Researcher: The target is ArsD, a bacterial arsenical resistance operon transcriptional repressor: MKIEFYEPAMCCTTGLCGPSVDERLVRLNEDLRRLQAEEPGITVERYAINQRPFKFRDNADVYKLVTANGKKILPVTTVDGKVVKTRNYPSYDEMRAELDRGTHES

The starting binder is a nanobody, numbered sequentially along its chain: QVQLQESGGGSVQAGGSLKLSCAASGRDTNLDIFGWFRQAPGQDREFVATIDRSGSTNYADSVKGRFTISRDNAKNTGYLQMNSLKPEDTAVYYCAALRFEDDDTLRLDFYWGQGTQVTVSS

Folding the sequences together gives this model.
């Protein structure tokens, strides 16, 4: 199970390079740590457009969303390549629900 | 509107070094990202490295510590220094570049070079 985040331009790997800390990124990091501890088989990858721009082309659905909607669509989250959230980061509960849905489709 | 021309490919023995260049020409050569990809016969194109305008870099795990990407913004040129080359590095190497808008609309204008062959013999 793979969760991928397609994120707006960041001046550093954490995105914490302005005068204030982005609480959404702090919460995301905490939620991901919790989720990975509960589900150690998941893979999480993060792609800022200024750091991993070519990843945005590799997923056709993400590419279409970004080119049609512009940077306002970011962040975009996929689970196993399927878009599950746009314009904001998913909460822990939203990520948990997607992972549970994937487990039940067998 | 942008053309990319790779140079510096060739044949070397294992353990050798090569430096690839990618010169950008045309209109709007103010590129945000330079990148390198490679493709060996019968395999999918593989990401190698990227460098952004500020000089921040990313590498594939298979090349970390051996390859160094750089850019000269005044010359609109990207570079890939390849050290400690292995036979598995044999591929056609493609320069890539991206220009994106910094407004409410995000355009992803991807440009690709024609490729340069790198052959590493054992």
């Amino acid at each position: 199970m793979k969760i991928e985040f397609y994120e707006p331009a960041m001046c550093c790997t954490t995105g914490l390079c302005g005068p204030s800390v982005d609480e959404r990124l702090v919460r995301l990091n905490e939620d991901l740590r919790r989720l990975q501890a509960e589900e150690p088989g998941i893979t999480v990858e993060r792609y800022a457009i200024n750091q991993r721009p070519f990843k945005f082309r590799d997923n056709a659905d993400v590419y279409k969303l970004v080119t049609a909607n512009g940077k306002k669509i970011l962040p975009v989250t996929t689970v196993d390549g399927k878009v599950v959230k746009t314009r904001n980061y998913p909460s822990y509960d939203e990520m948990r629900a997607e992972l549970d849905r994937g487990t039940h489709e067998s | 509107q942008v053309q990319l021309q790779e140079s510096g490919g060739g044949s070397v023995q294992a353990g050798g070094s090569l430096k690839l260049s990618c010169a950008a020409s045309g209109r709007d050569t103010n590129l945000d990202i330079f990148g390198w990809f490679r493709q060996a016969p019968g395999q999918d194109r593989e990401f190698v490295a990227t460098i952004d305008r500020s000089g921040s870099t990313n590498y594939a795990d298979s090349v970390k510590g051996r390859f160094t990407i750089s850019r000269d913004n005044a010359k609109n040129t990207g570079y890939l220094q390849m050290n400690s080359l292995k036979p598995e590095d044999t591929a056609v190497y493609y320069c890539a570049a991206l220009r994106f808008e910094d407004d409410d609309t995000l355009r992803l204008d991807f440009y690709w070079g024609q490729g340069t062959q790198v052959t590493v013999s054992s």

Modeller: All structures and effects on binding here are computed rather than measured.

Researcher: The first trial puts serine in place of the binder's Asn30 in CDR1 and aspartate in place of Asn58 in CDR2. The starting design has no reliable pose, so their contacts are unknown. Verdict?

Modeller: Predicted to be beneficial, and this becomes the reference, the best design so far. Asp58 lies against the target's Gln51 and forms a salt bridge with Arg52, while Ser30 has no lasting contact. The charge pair may help settle the pose, though neither replacement is tested alone.

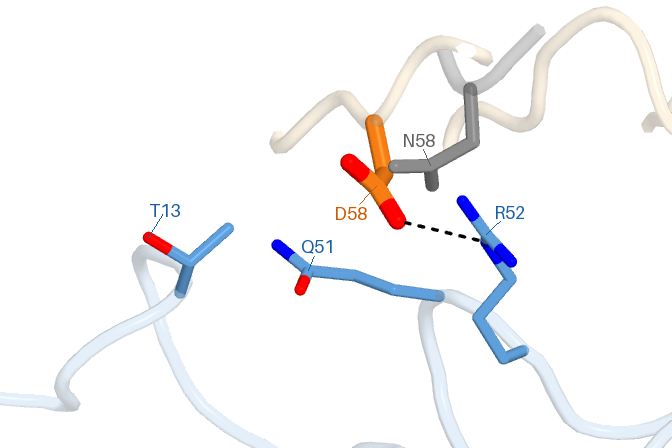
Aspartate replacing Asn58 near the target's Thr13, Gln51 and Arg52, with old side chains gray, new ones orange and target residues blue. Dashes in these pictures mark polar contacts in a single prediction; the text counts only contacts that most of the models share.

Researcher: Now leucine replaces that Asp58, while CDR3 takes phenylalanine in place of Asp103 and alanine in place of Leu106. Asp103 pairs with the target's Lys71, and Leu106 rests against Ile49, Val66, Gly70 and Lys71. A weaker or stronger partner?

Modeller: Weaker, the prediction suggests, with no dependable pose. Removing two salt bridges and most of a hydrophobic side chain offers several possible causes.

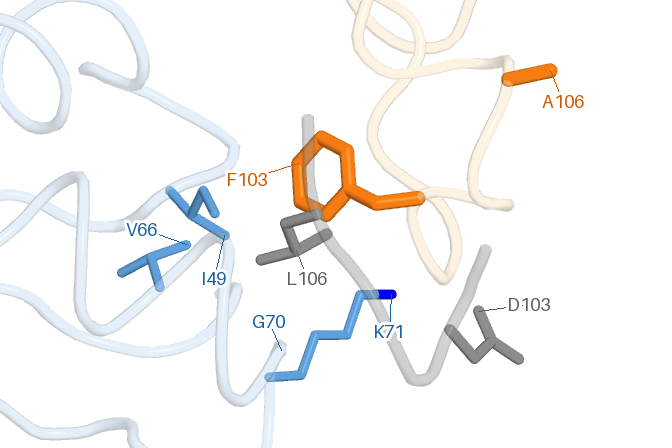
Ala106 and Phe103 overlaid on the earlier pose, with the target's Ile49, Val66, Gly70 and Lys71.

Researcher: In CDR3, take valine in place of Leu98, which touches the target's Pro53, and lysine in place of Arg107, which has no regular partner. True or false: this costs binding.

Modeller: False; it gains predicted binding, and both replacements stay. Val98 meets the target's Pro53 and Phe54, so the shorter, branched side chain may fit better. Lys107 stays unengaged, and the binder's Leu108 shifts from the target's Phe56 and Arg57 to Ile49.

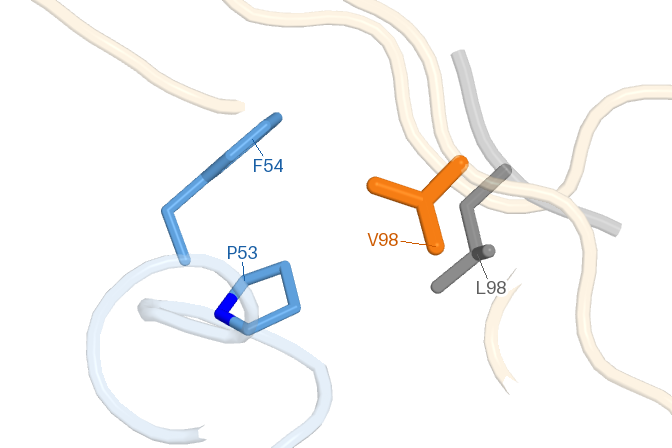
Valine replacing Leu98 beside the target's Pro53 and Phe54.

Researcher: Next come tryptophan in place of Ile33, serine in place of Thr50 and glutamate in place of Asp104. In CDR1, Ile33 contacts the target's Asn50 and Pro53; in CDR2, Thr50 hydrogen-bonds to the Gln51 backbone; in CDR3, Asp104 grazes Asn69, Gly70 and Lys71. Which way does affinity shift?

Modeller: Neither way; predicted affinity is about unchanged, so the reference stands. Trp33 takes over the bond to the target's Gln51 and covers Pro53 and Phe54, while Glu104 gains a salt bridge and a backbone bond with Lys71. Ser50 only brushes Gln51, and the binder's Asp52 and Asp58 lose contacts with Asn50 and Gln51, respectively. Gains and losses may cancel.

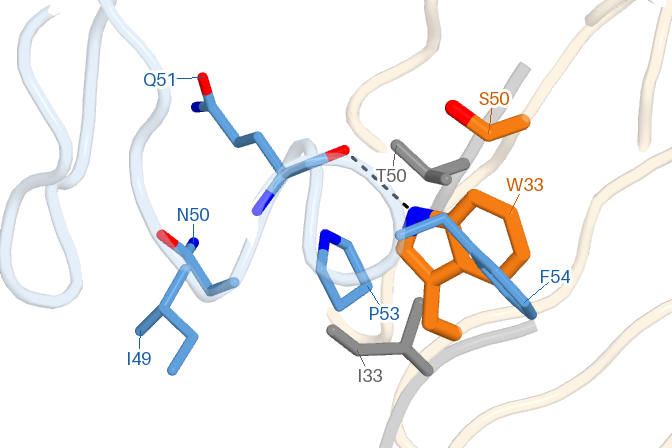
Trp33 and Ser50 near the target's Ile49, Asn50, Gln51, Pro53 and Phe54.

Researcher: Consider asparagine in place of that hydrogen-bonding Thr50, with valine in place of CDR3's Thr105, which skims the target's Thr67 and Gly70. A step backward?

Modeller: Yes, modelled binding worsens greatly. Val105 reaches the target's Ala68, but Asn50 loses the Gln51 bond, and Asp58 also leaves Gln51. Unlike in the tryptophan variant, nothing replaces that bond, which may explain the drop.

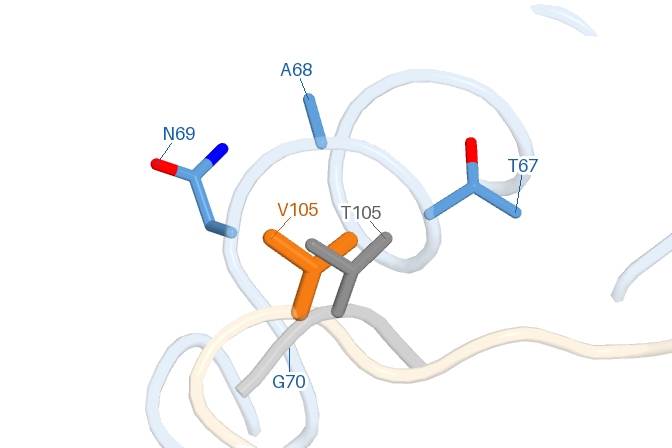
Valine replacing Thr105 beside the target's Thr67, Ala68, Asn69 and Gly70.

Researcher: In CDR3, Ala96 touches the target's Phe54 and Asp102 has no consistent contact. Does lysine in place of Ala96, with asparagine in place of Asp102, reduce the hold?

Modeller: Yes, the predicted hold is reduced. Lys96 still touches the target's Phe54 and Asn102 hydrogen-bonds to Lys71, but the binder's framework Trp112 loses Phe54. A long, charged side chain may crowd that aromatic contact.

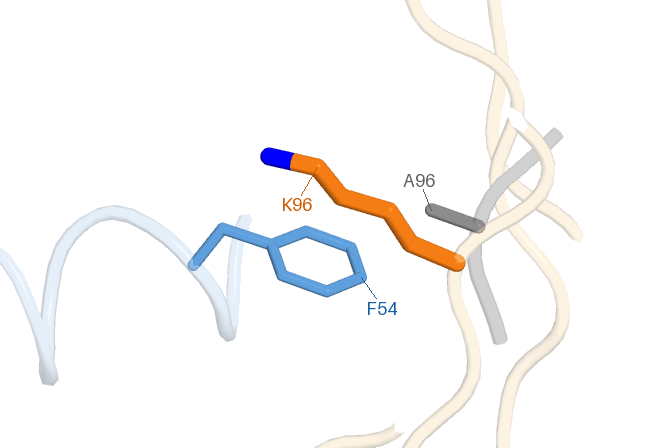
Lysine replacing Ala96 beside the target's Phe54.

Researcher: Verdict on glycine in place of the same Asp102, plus histidine in place of CDR3's Leu108, which leans on the target's Ile49?

Modeller: Strongly detrimental in the prediction, with no convincing pose. Polar histidine may suit that hydrophobic neighbor poorly, and glycine may loosen the loop.

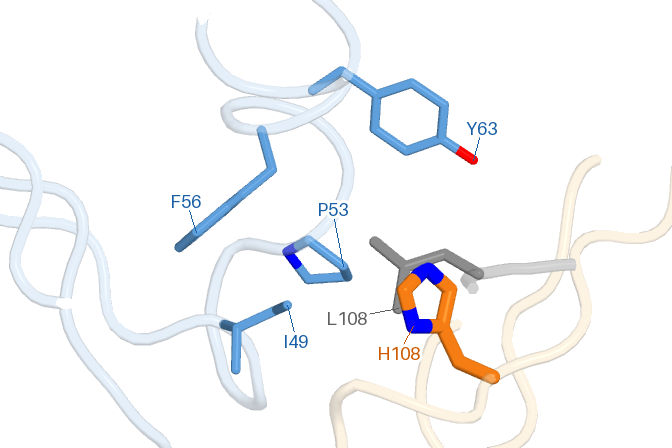
Histidine replacing Leu108 near the target's Ile49, Pro53, Phe56 and Tyr63.

Researcher: Try isoleucine in place of CDR3's Ala97, which grazes the target's Phe54, and alanine in place of the unpartnered Asp102. Weaker or stronger?

Modeller: Much weaker, by prediction. Ile97 still only grazes the target's Phe54, and Ala102 just brushes Lys71. The contacts don't explain the drop; added bulk at the loop's base is one possibility.

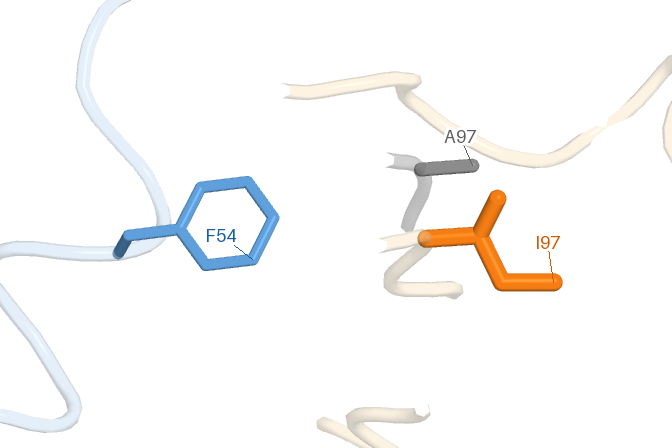
Isoleucine replacing Ala97 near the target's Phe54.

Researcher: Now proline in place of Thr50, tyrosine in place of Ser56 and arginine in place of Phe110. Thr50 bonds to the target's Gln51, and CDR2's Ser56 skims Met10, Cys11, Asn50 and Gln51. CDR3's Phe110 nestles against Pro53, Phe54, Arg57 and Tyr63. True or false: binding is lost.

Modeller: True, much predicted binding is lost, and the pose is uncertain. Proline cannot donate a hydrogen bond, and arginine brings positive charge to a largely hydrophobic site beside the target's Arg57. Any of the three could contribute.

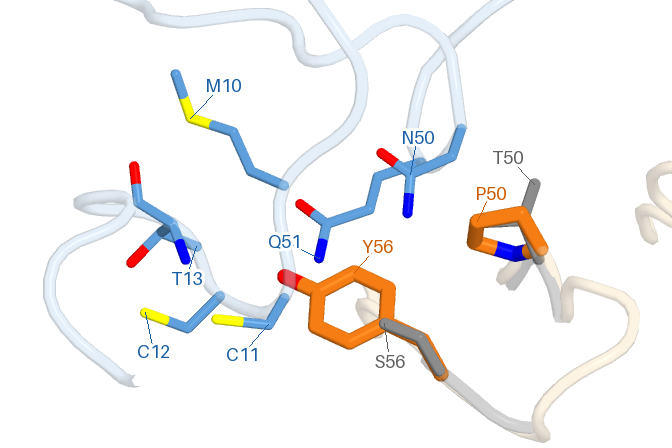
Tyr56 and Pro50 overlaid on the earlier pose, with the target's Met10, Cys11, Cys12, Thr13, Asn50 and Gln51.

Researcher: Which way does affinity move with valine alone in place of Ile33, which contacts the target's Asn50 and Pro53?

Modeller: Neither; computed affinity is about level, and the reference stays. Val33 keeps both contacts, so isoleucine's extra carbon seems dispensable. The binder's Asp58 slips off the target's Gln51 without evident cost.

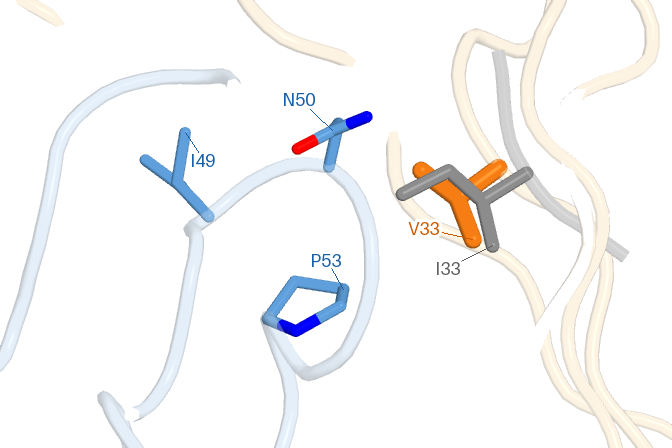
Valine replacing Ile33 near the target's Ile49, Asn50 and Pro53.

Researcher: Would tryptophan in place of both Ala97 and Phe110 be a step backward? The first grazes the target's Phe54, and the second sits among Pro53, Phe54, Arg57 and Tyr63.

Modeller: Yes, predicted binding worsens sharply, and no reliable pose emerges. Position 110 stays aromatic, so excess bulk at one or both sites is a plausible cause.

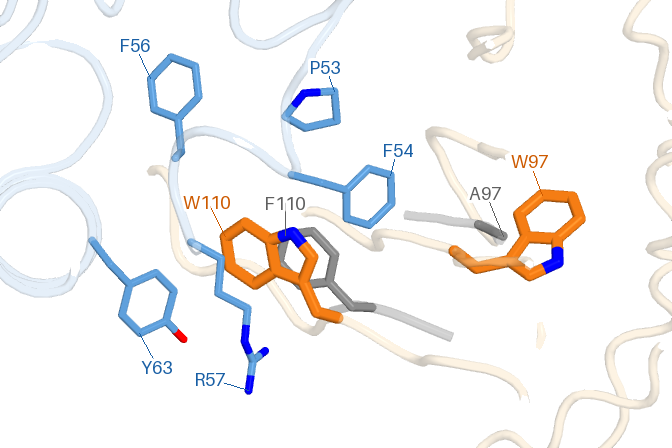
Trp110 and Trp97 with the target's Pro53, Phe54, Phe56, Arg57 and Tyr63.

Researcher: Asp104 only brushes the target's Asn69, Gly70 and Lys71. Does proline in its place reduce the hold?

Modeller: No, the modelled hold becomes firmer, giving a new reference. Pro104 has no persistent contact, though the binder's Asp52 now also rests against the target's Asn50. Proline restricts the backbone, so it may favor a useful CDR3 shape.

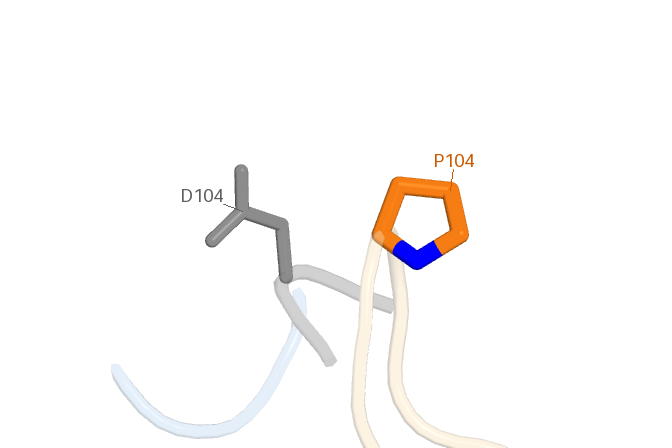
Proline replacing Asp104, with no target residue close enough to draw.

Researcher: Leu106 now contacts the target's Val66, Gly70 and Lys71, and Phe110 keeps Pro53, Phe54, Arg57 and Tyr63. Verdict on threonine in place of Leu106 and glutamine in place of Phe110?

Modeller: Predicted to be highly detrimental, leaving no trustworthy pose. Both replacements trade hydrophobic surface for polar groups, probably weakening CDR3's packing.

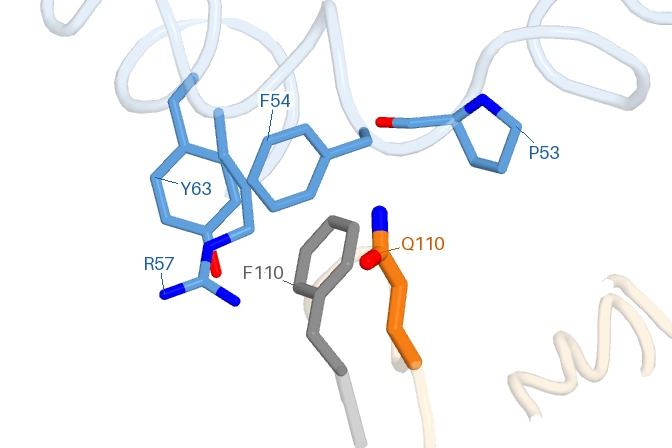
Glutamine replacing Phe110 near the target's Pro53, Phe54, Arg57 and Tyr63.

Researcher: Take aspartate in place of Ile33, still against the target's Asn50 and Pro53, and phenylalanine in place of Asp102, which now forms a salt bridge with Lys71. Weaker or stronger?

Modeller: Far weaker, the model suggests, and the pose is unresolved. A charge against the target's Pro53 could be costly, as could losing the salt bridge.

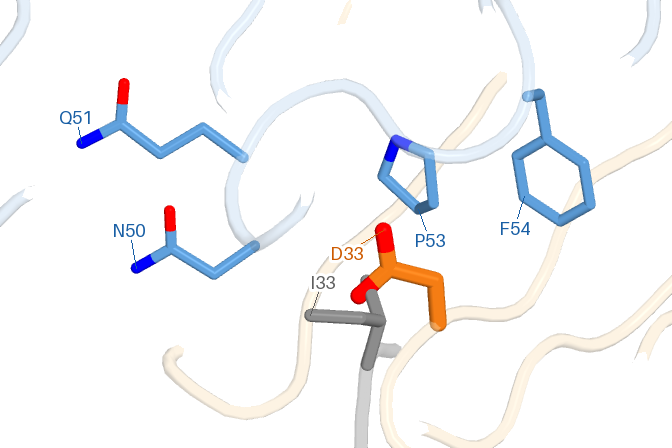
Aspartate replacing Ile33 near the target's Asn50, Gln51, Pro53 and Phe54.

Researcher: Val98 touches the target's Pro53 and Phe54. True or false: restoring leucine in its place costs binding.

Modeller: True, and the predicted loss is large. Leu98 keeps only Pro53, and the binder's Leu108 loses a backbone hydrogen bond to the target's Tyr63. This isolates valine's value, which probably comes from a closer fit against Phe54.

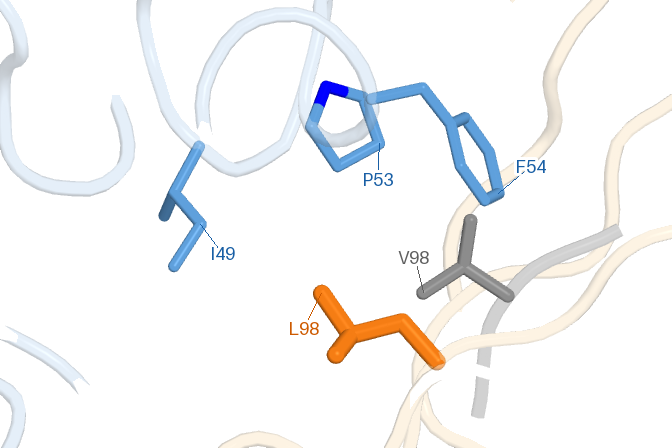
Leucine replacing Val98 near the target's Ile49, Pro53 and Phe54.

Researcher: Next, glycine in place of CDR1's Thr29, which has no steady partner, and methionine in place of Leu108, which touches the target's Tyr63 and makes that backbone bond. Which way does affinity go?

Modeller: Upward; predicted affinity rises, and both enter the reference. Met108 keeps the Tyr63 interactions and adds the target's Ile49 and Thr67, although the binder's Leu106 loses Gly70. Flexible methionine may fill this surface better, but Gly29, though out of contact, could also contribute.

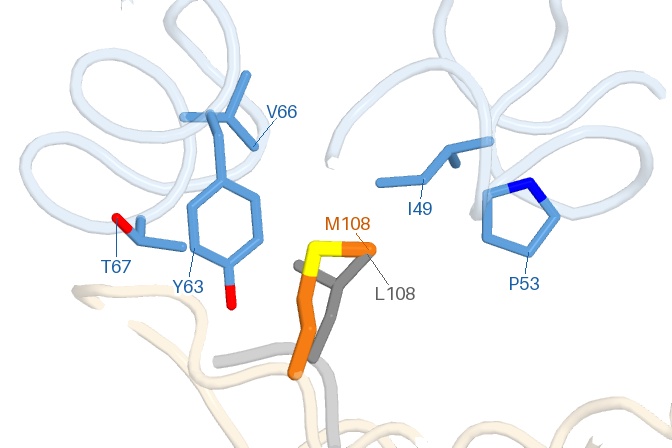
Methionine replacing Leu108 among the target's Ile49, Pro53, Tyr63, Val66 and Thr67.

Researcher: Ser56 skims the target's Met10, Cys12, Asn50 and Gln51, and Ala97 skims Phe54. Would glycine in place of Ser56 and threonine in place of Ala97 be a step backward?

Modeller: Yes, expected binding falls steeply. Neither new residue maintains a contact, and the binder's Asp58 loses the target's Gln51. Such light contacts hardly explain the size of the fall, so altered loop shape may be involved.

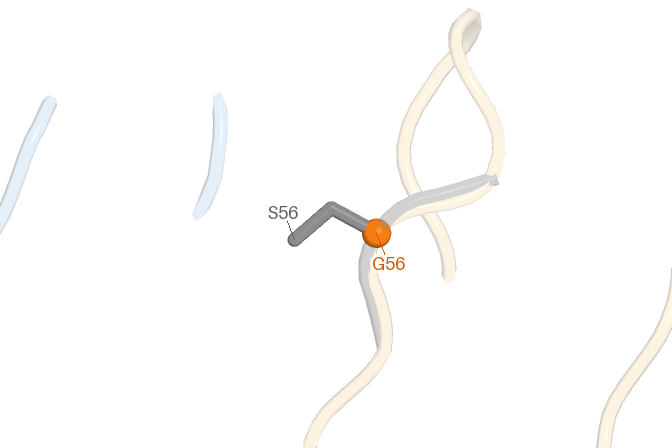
Glycine replacing Ser56, with the old binder overlaid on the new pose and no target residue close enough to draw.

Researcher: Now threonine in place of CDR1's Asp28, valine in place of Ile33 and glycine in place of Asp103. Ile33 contacts the target's Asn50 and Pro53, while neither aspartate has a stable partner. Is the hold reduced?

Modeller: No, the predicted hold is firmer, and all three are kept. Val33 retains both contacts, Thr28 stays unengaged and Gly103 grazes the target's Gly70. The binder's Asp102 now lies against Lys71, perhaps helped by glycine's flexibility. Valine alone is neutral in its earlier trial, which points tentatively to the other replacements.

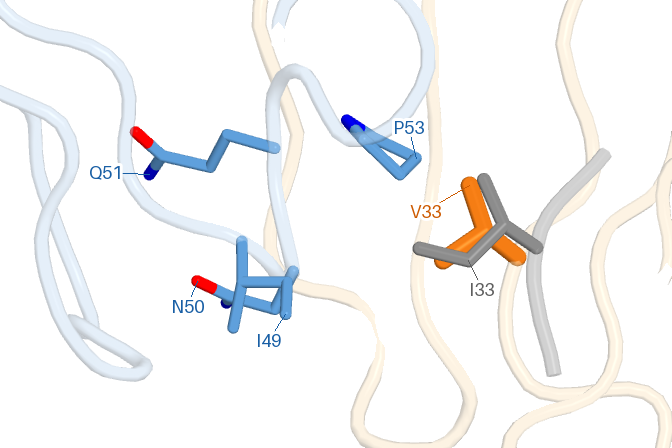
Valine replacing Ile33 beside the target's Ile49, Asn50, Gln51 and Pro53.

Researcher: Met108 now contacts the target's Ile49, Pro53 and Tyr63, with a backbone bond to Tyr63. Verdict on tyrosine in its place?

Modeller: Severely detrimental to predicted binding. Tyr108 touches the target's Ile49, Phe56 and Tyr63 but loses Pro53 and the backbone bond. The binder's Leu106 gains Val66, while Phe110 loses Pro53. A rigid ring probably disturbs the neighboring packing, consistent with the histidine variant.

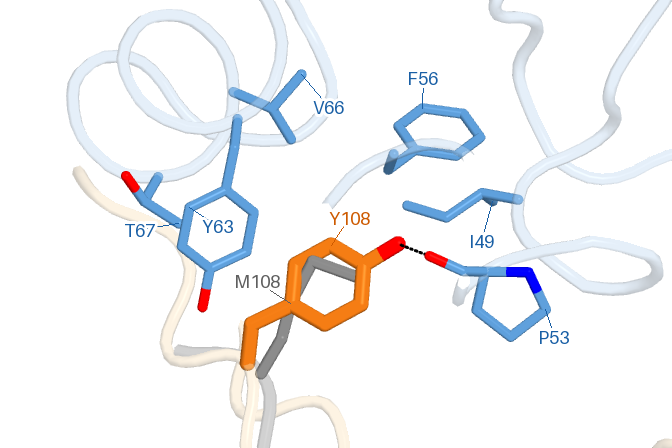
Tyrosine replacing Met108 among the target's Ile49, Pro53, Phe56, Tyr63, Val66 and Thr67.

Researcher: Which design is best overall?

Modeller: The reference carrying Thr28, Gly29, Ser30, Val33, Asp58, Val98, Gly103, Pro104, Lys107 and Met108. It has a confidently modelled interface and far better predicted binding than the start: QVQLQESGGGSVQAGGSLKLSCAASGRTGSLDVFGWFRQAPGQDREFVATIDRSGSTDYADSVKGRFTISRDNAKNTGYLQMNSLKPEDTAVYYCAAVRFEDGPTLKMDFYWGQGTQVTVSS

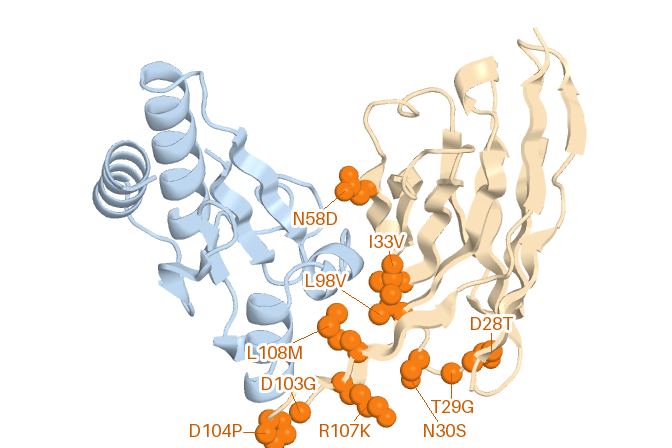
The final complex, with the target pale blue, the binder pale orange and side chains that differ from the start as orange spheres.

Researcher: What does this target want from a binder?

Modeller: The predictions favor close hydrophobic packing around the target's Ile49, Pro53, Phe54 and Tyr63. The binder supplies compact Val33, Ala96 and Val98, flexible Met108 and aromatic Phe100 and Phe110, with framework Phe37 and Trp112 also meeting Phe54.

Around that core, they favor short polar side chains in CDR2: Thr50 and Ser56 hydrogen-bond to the target's Gln51, and Asp52 to Asn50. The binder's Asp58 touches Gln51, though its early salt bridge is absent from the final model. In CDR3, acidic Asp102 and hydrophobic Leu106 meet the target's Lys71, beside Gly103 and Pro104, which may shape the loop.

The clearest things to avoid are leucine at binder position 98 and tyrosine at 108, each tested alone. Combined replacements argue less firmly against enlarging Ala97, placing charge at 33 or 96, replacing Leu106, Phe110 or Asp102, and leaving the target's Gln51 backbone without a hydrogen-bond partner.